Side-chain changes in an antibody Fv directed at an OmpA-like domain

The starting design is an antibody Fv modelled against an OmpA-like domain-containing protein from Alphaproteobacteria. All structures and binding effects here come from computation rather than measurement.

Target: MRVNFAFDSAAIALDQKPALRQLCRIMEEMDIKLVRVIGHTDAVGGAAYNQQLSMLRAKEVTRFFADECHIALERLEAVGVGEQFLLNSGNPKADENRRVEFQAVS

Starting design: VH: QVQLVQSGAEVKKPGSSVKVSCKASGYALELYATHWVRQAPGQGLEWIGWIFSRLGITEYNEKFKGKATITADESTNTAYMELSSLRSEDTAVYYCARGDGGKVFAYWGQGTLVTVSS VL: DIQMTQSPSTLSASVGDRVTITCRSSQSLDDNDDDNFFEWYQQKPGKAPKLLIYKVSNLESGVPARFSGSGSGTEFTLTISSLQPDDFATYYCFQLEDTPYTFGQGTKVEVK

A model of the two together, with the target as the first chain:
């Protein structure tokens, strides 16, 4: 599951919030103890900026989970990886690279 | 609904300063980059710089370093641009703008005319 | 700095004409041949610029299909297939590949 972001933005679009609420329900139903929330950027801009932006994207999703789903913060780990792991490496500037992804940690 | 509303026109004397506001509604300003662009009378558009306030980042076109100062106030959802040591060459319409999707300037403020005259 | 040069500076045209505006960059904008952060704007007197096309060829929502963009590297074009009365305006190209971000000097499309 992925949450996509506009260029130079860390805001969660309204149309993506229902899918995030569904993920919250899955986390509770399956008793997932820790989810890693991983922020990404496309390849536009400097590496330092993209590191900061990717972390902010991850933090905004963790804030959504805490505020909207009441998930305890110790169950969430925000990580920003900048542009290091493009989804579409053949098109480094593609919109699909600007995203947050999720990992259940066992 | 996304909207950017700027402060009204200003008439200033050389050597003074002006602070133009850009109030955002329909979104959290601190989570987006906000850009400033100017247009001198009868001239083209020039990019001044941008701010991403939640990240504490500003960047300026070298031409405007020392002239423009870009800030934001998250509590009022407002971006600002201050122009210092005004000269007649600073007379222009000043715009704020924000991106959307894969677009850089999808939303524009209405513009603020700053006139510098003796 | 990347300089953007538009041609022509002024264009006289009639309703129904095909209009082509060219924008040339001083440096290649294309790193990987797939995407350029290159946009076209329309501006009417007393109004803020309006986005027409982003990433070279993507038409902004609500923009008529008679507008199209193309190009790569150092040369980009905006085409209006059949000029309408609402299309008399000034058009600007804009690059966001490298700072400072720069506009072309503008092309005024006026009634013949």

Numbering is sequential along each chain. The heavy chain lies along the target's loop from Phe7 to Ala11 and its helix from Tyr49 to Arg63. The light chain meets target Phe7, Val44 and the stretch from Asn91 to Arg98. Each trial alters the parent sequence, meaning the best design so far.

The first trial combines heavy-chain Tyr32Pro and Gly101Ile. Tyr32 rests against target Ser9 and Ala11, while the Gly101 backbone hydrogen-bonds to target Phe7 and Arg98. Relative to the parent sequence, predicted affinity is greatly lowered. No reliable pose emerges. Proline may distort its loop, or isoleucine may crowd a close backbone approach.

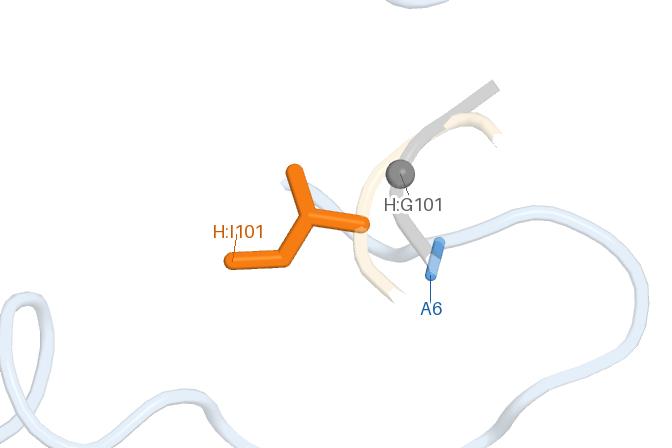
Heavy-chain Gly101Ile near target Ala6, overlaid on the parent pose, with the old side chain gray, the new one orange and target residues blue. These views use one predicted model apiece and draw its polar contacts as dashes; the text counts only contacts that most of the models share.

Heavy-chain Leu31Ile replaces a residue that touches target Ala10, Ala11 and Glu60 and pairs its backbone with Ala10. There is reason to expect much weaker binding. The variant has no dependable placement, perhaps because branching next to the backbone spoils the fit leucine provides.

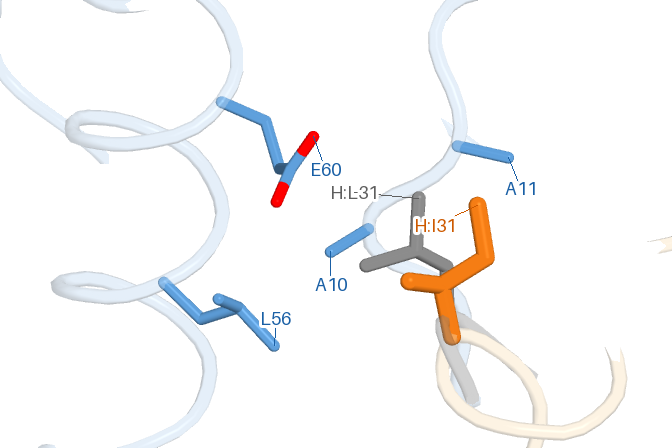
Heavy-chain Leu31Ile with target Ala10, Ala11, Leu56 and Glu60.

Heavy-chain Asp100Phe and Val104Met alter residues that graze target Ala6 and lie against target Phe7, respectively. The variant is predicted to bind far worse. Its position on the target is uncertain, and either larger side chain could overcrowd CDR-H3.

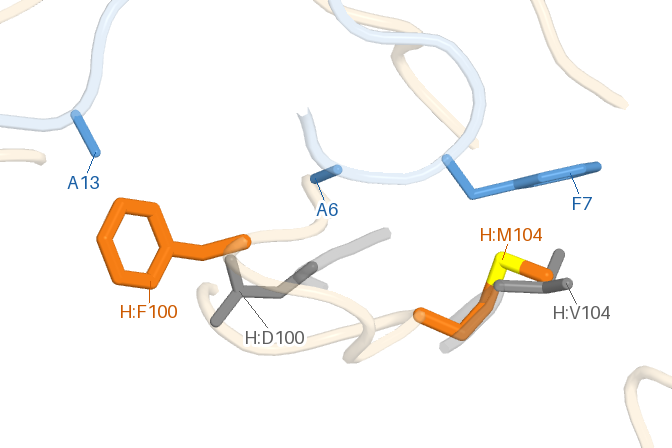
Heavy-chain Asp100Phe and Val104Met with target Ala6, Phe7 and Ala13.

Consider heavy-chain Arg54Leu. The arginine touches target Leu56 and forms a salt bridge with Glu60, although the like-charged Arg63 is close. Computed affinity falls sharply, and no convincing complex forms. Leucine cannot pair with Glu60, which suggests that this attraction outweighs the nearby repulsion.

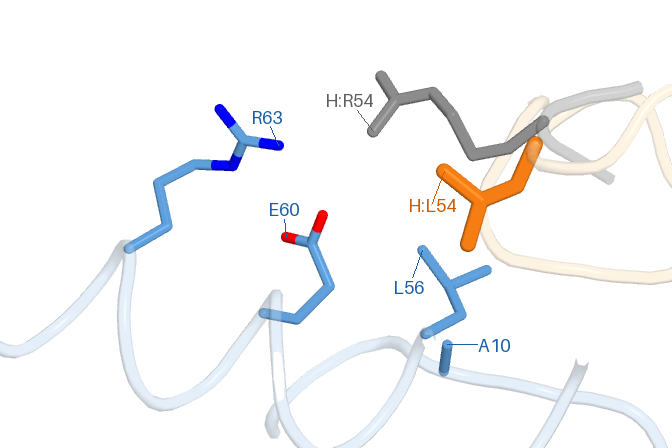
Heavy-chain Arg54Leu overlaid on the parent pose, with target Ala10, Leu56, Glu60 and Arg63.

Light-chain Asp31Trp and Asn32Val come next. Asp31 only brushes target Lys93, and Asn32 has no lasting target contact. Binding is expected to be much weaker, and the pose is unresolved. Such sparse contacts explain little, though hydrophobic side chains may unsettle this polar loop.

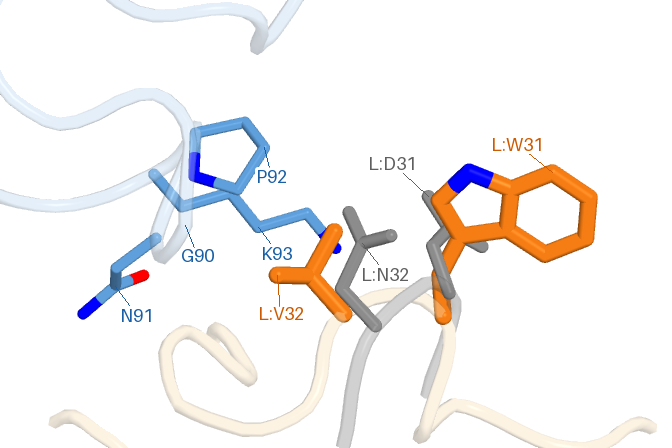
Light-chain Asp31Trp and Asn32Val overlaid on the parent pose, with target Gly90, Asn91, Pro92 and Lys93.

Light-chain Lys55Ser removes a lysine that hydrogen-bonds to the backbone of target Lys93 and forms a salt bridge with Asp95, near the like-charged Arg98. The modelled variant binds far worse and has no trustworthy pose. Serine probably lacks the reach and charge that this site needs.

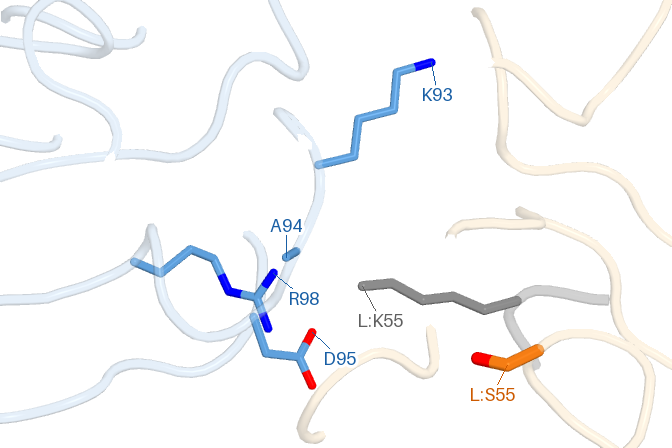
Light-chain Lys55Ser with target Lys93, Ala94, Asp95 and Arg98.

Heavy-chain Ala33Lys lengthens a residue that touches target Asp8 and shares a backbone hydrogen bond with it. Predicted affinity is raised, and the change enters the parent sequence. Lysine keeps those contacts, adds a salt bridge to Asp8 and reaches target Tyr49. Heavy-chain Phe52 shifts its contact from Asp8 to Tyr49, and Ile57 from Tyr49 to target Gln52. The new charge pair is the likeliest source of the gain.

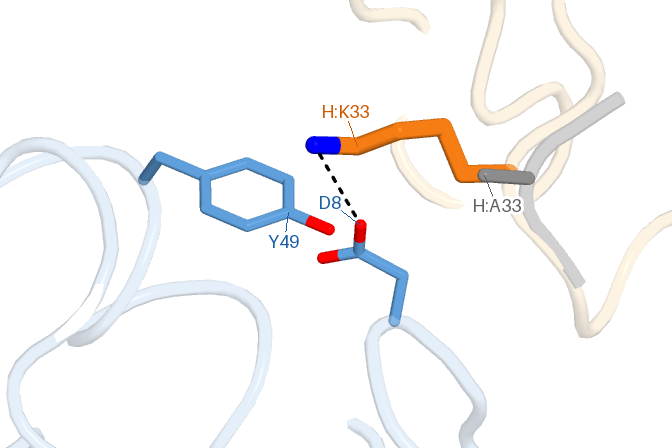
Heavy-chain Ala33Lys with target Asp8 and Tyr49.

Light-chain Phe37Pro replaces a ring that lies against target Phe7, Val44 and Lys93. There is reason to expect weaker binding. Proline makes no persistent target contact, and heavy-chain Lys33 and Gly101 and light-chain Lys55 lose their hydrogen bonds to the target backbone, although light-chain Asn32 gains a bond to target Asn91. The ring appears to help seat both chains.

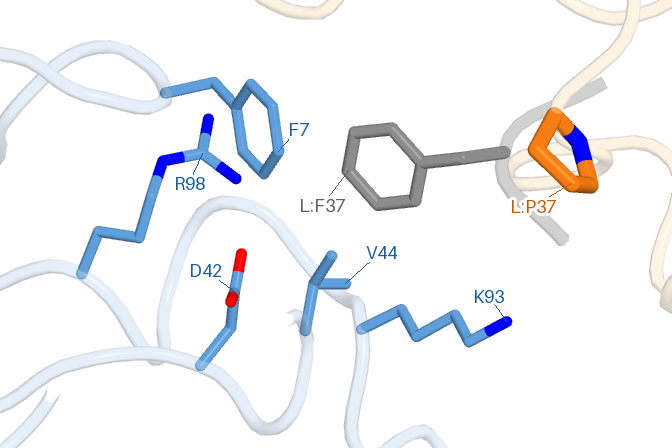
Light-chain Phe37Pro with target Phe7, Asp42, Val44, Lys93 and Arg98.

Heavy-chain Arg54Glu reverses the charge paired with target Glu60, while light-chain Asp35Asn neutralizes a residue hydrogen-bonded to target Asn91. This variant is predicted to bind worse. Glu54 still touches target Leu56 but forms no salt bridge. Asn35 keeps its bond and also touches target Lys93, while light-chain Lys55 loses its bond to that residue. As with Arg54Leu, the missing salt bridge is a plausible cause, though the second change may contribute.

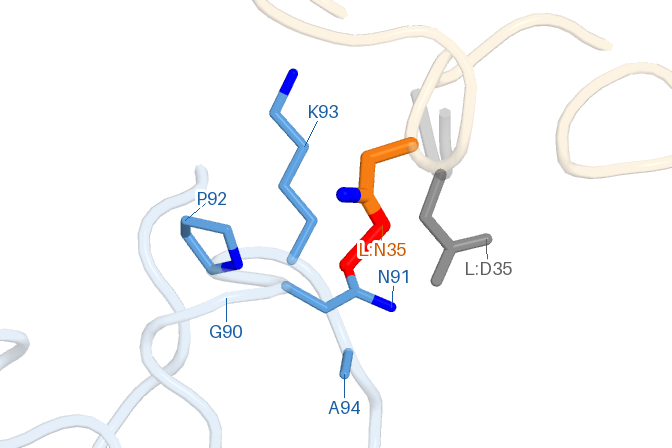
Light-chain Asp35Asn with target Gly90, Asn91, Pro92, Lys93 and Ala94.

Heavy-chain Leu31Gly removes the side chain that meets target Ala10, Ala11 and Glu60. Computed affinity is greatly lowered, with no well-defined pose. Together with the isoleucine result, this suggests that both the bulk and the shape of leucine matter.

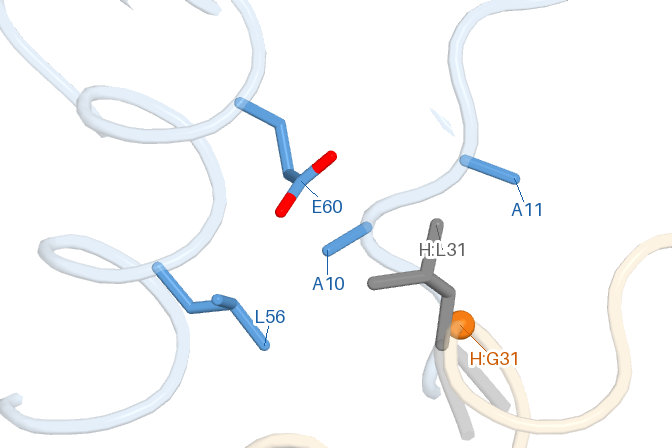
Heavy-chain Leu31Gly with target Ala10, Ala11, Leu56 and Glu60.

Light-chain Pro100Val alters a CDR-L3 residue with no sustained target contact. Binding is expected to be much stronger, and the change is carried forward. Valine also stays clear of the target, but light-chain Leu96 now reaches target Val44 and light-chain Asp33 reaches target Lys93. Light-chain Asp35 trades its hydrogen bond to target Asn91 for contact with Ala94. The effect seems indirect, possibly because removing proline lets the loops settle differently.

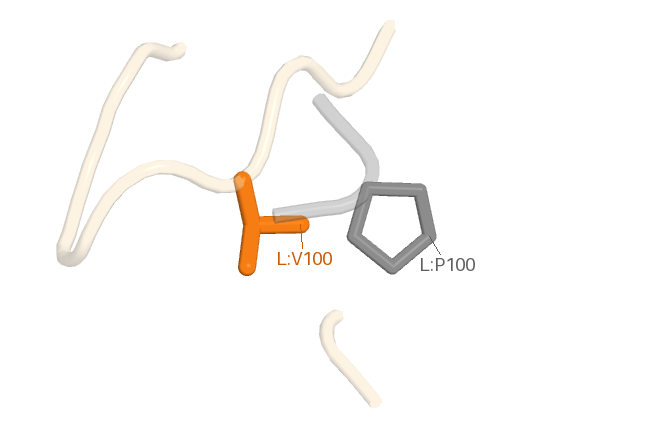
Light-chain Pro100Val, with no target residue near enough to be drawn.

Heavy-chain Lys33His accompanies light-chain Leu96Phe. Lys33 bonds to target Asp8 through both backbone and charge and touches Tyr49, while Leu96 touches target Phe7 and Val44. The variant is predicted to bind far worse. Histidine hydrogen-bonds to Tyr49 and still touches Asp8, but loses both bonds to it. Phe96 retains only Phe7, and heavy-chain Leu55 loses target Tyr49 and Leu53. Either change could be responsible.

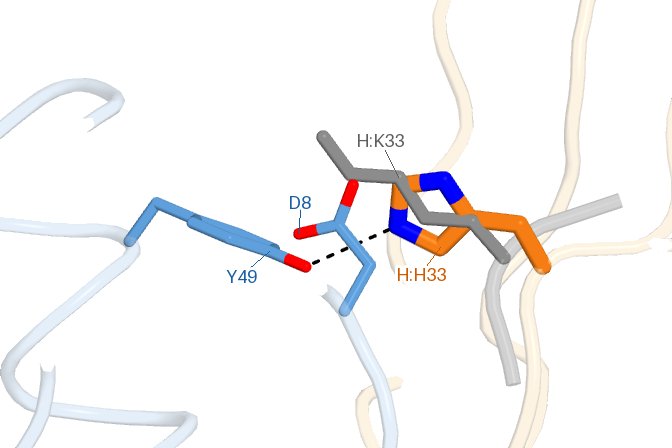
Heavy-chain Lys33His with target Asp8 and Tyr49.

Consider heavy-chain Tyr32Phe, which takes the hydroxyl from the ring beside target Ser9 and Ala11. Predicted affinity is essentially unchanged, and the parent sequence keeps tyrosine. Phenylalanine makes the same contacts, so the hydroxyl appears dispensable.

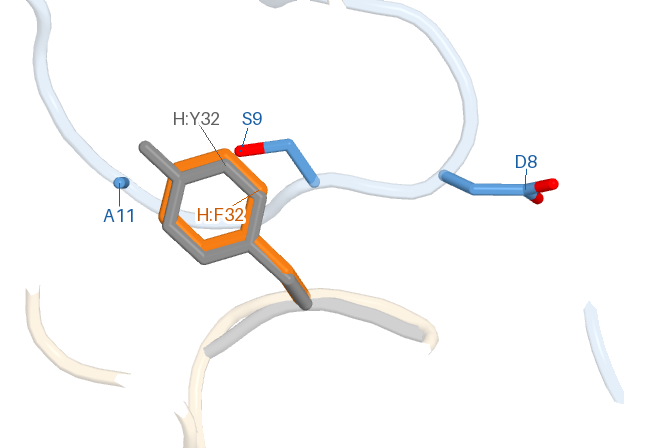
Heavy-chain Tyr32Phe with target Asp8, Ser9 and Ala11.

Heavy-chain Phe52Gln is paired with light-chain Asp35Glu. Phe52 lies against target Tyr49, Leu53 and Leu56, and Asp35 against target Lys93 and Ala94. There is reason to expect weaker binding. Glutamine keeps only Tyr49, heavy-chain Leu55 loses part of its hold on the helix, and heavy-chain Lys33 loses its backbone bond. Glu35 adds contact with target Asn91 but approaches the like-charged Asp95. Lost hydrophobic contact, repulsion or both may outweigh a new salt bridge from light-chain Asp30 to target Lys93.

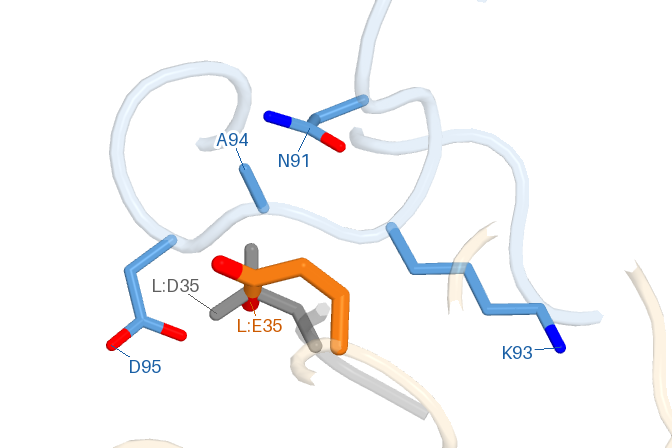
Light-chain Asp35Glu with target Asn91, Lys93, Ala94 and Asp95.

Heavy-chain Lys103Ser and light-chain Asp34Pro alter residues that now only skim target Phe7 and Asn91, respectively. The variant is predicted to bind better, and both changes are kept. Serine remains marginal, proline sits more firmly against Asn91, and light-chain Asp33 loses its contacts with target Asn91 and Lys93. Proline may steady CDR-L1, but neither change is tested alone.

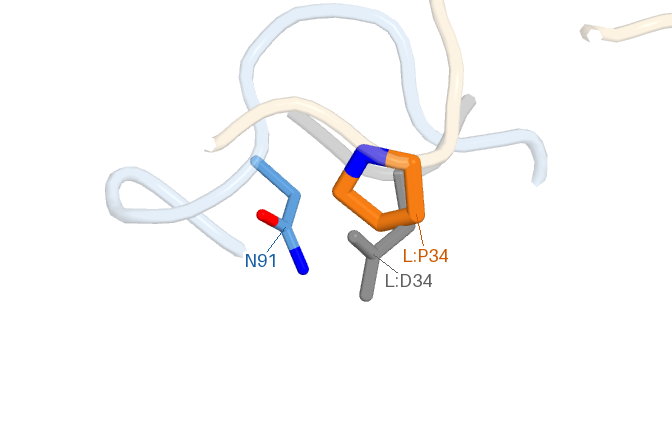
Light-chain Asp34Pro with target Asn91.

This last variant is the best design overall, carrying heavy-chain Ala33Lys and Lys103Ser and light-chain Asp34Pro and Pro100Val. Its interface is modelled with confidence, and it is predicted to bind far better than the starting design.

Final design: VH: QVQLVQSGAEVKKPGSSVKVSCKASGYALELYKTHWVRQAPGQGLEWIGWIFSRLGITEYNEKFKGKATITADESTNTAYMELSSLRSEDTAVYYCARGDGGSVFAYWGQGTLVTVSS VL: DIQMTQSPSTLSASVGDRVTITCRSSQSLDDNDPDNFFEWYQQKPGKAPKLLIYKVSNLESGVPARFSGSGSGTEFTLTISSLQPDDFATYYCFQLEDTVYTFGQGTKVEVK

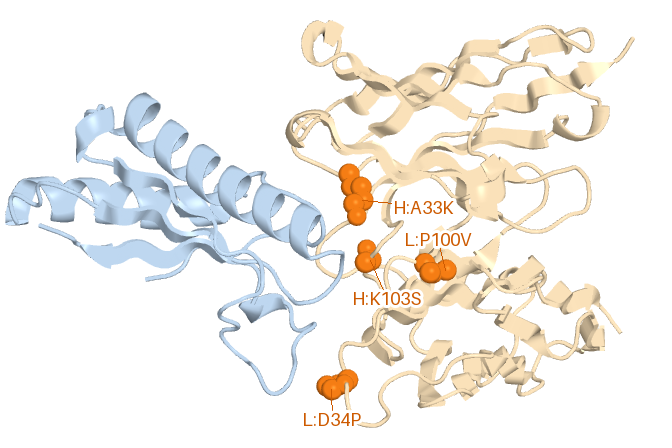
The final complex, with the target pale blue, the binder pale orange and the side chains that differ from the start as orange spheres.

Against this target, the predictions favor long, positively charged side chains facing its acidic residues: heavy-chain Lys33 at Asp8, heavy-chain Arg54 at Glu60 and light-chain Lys55 at Asp95. They also favor leucine at heavy-chain 31, an aromatic ring at heavy-chain 32, and light-chain Phe37 against target Phe7 and Val44. The final model also uses hydrophobic heavy-chain Trp50, Phe52 and Leu55 on the target helix, backbone bonds from heavy-chain Gly101, and a salt bridge from light-chain Glu97 to target Lys93, though none of these is tested alone. Away from direct contact, valine is preferred to proline at light-chain 100. The predictions argue against removing the charge pairs, reshaping Leu31 or stripping away the Phe37 ring and, less certainly because those changes come in pairs, against adding bulk to CDR-H3 or hydrophobic residues at light-chain 31 and 32.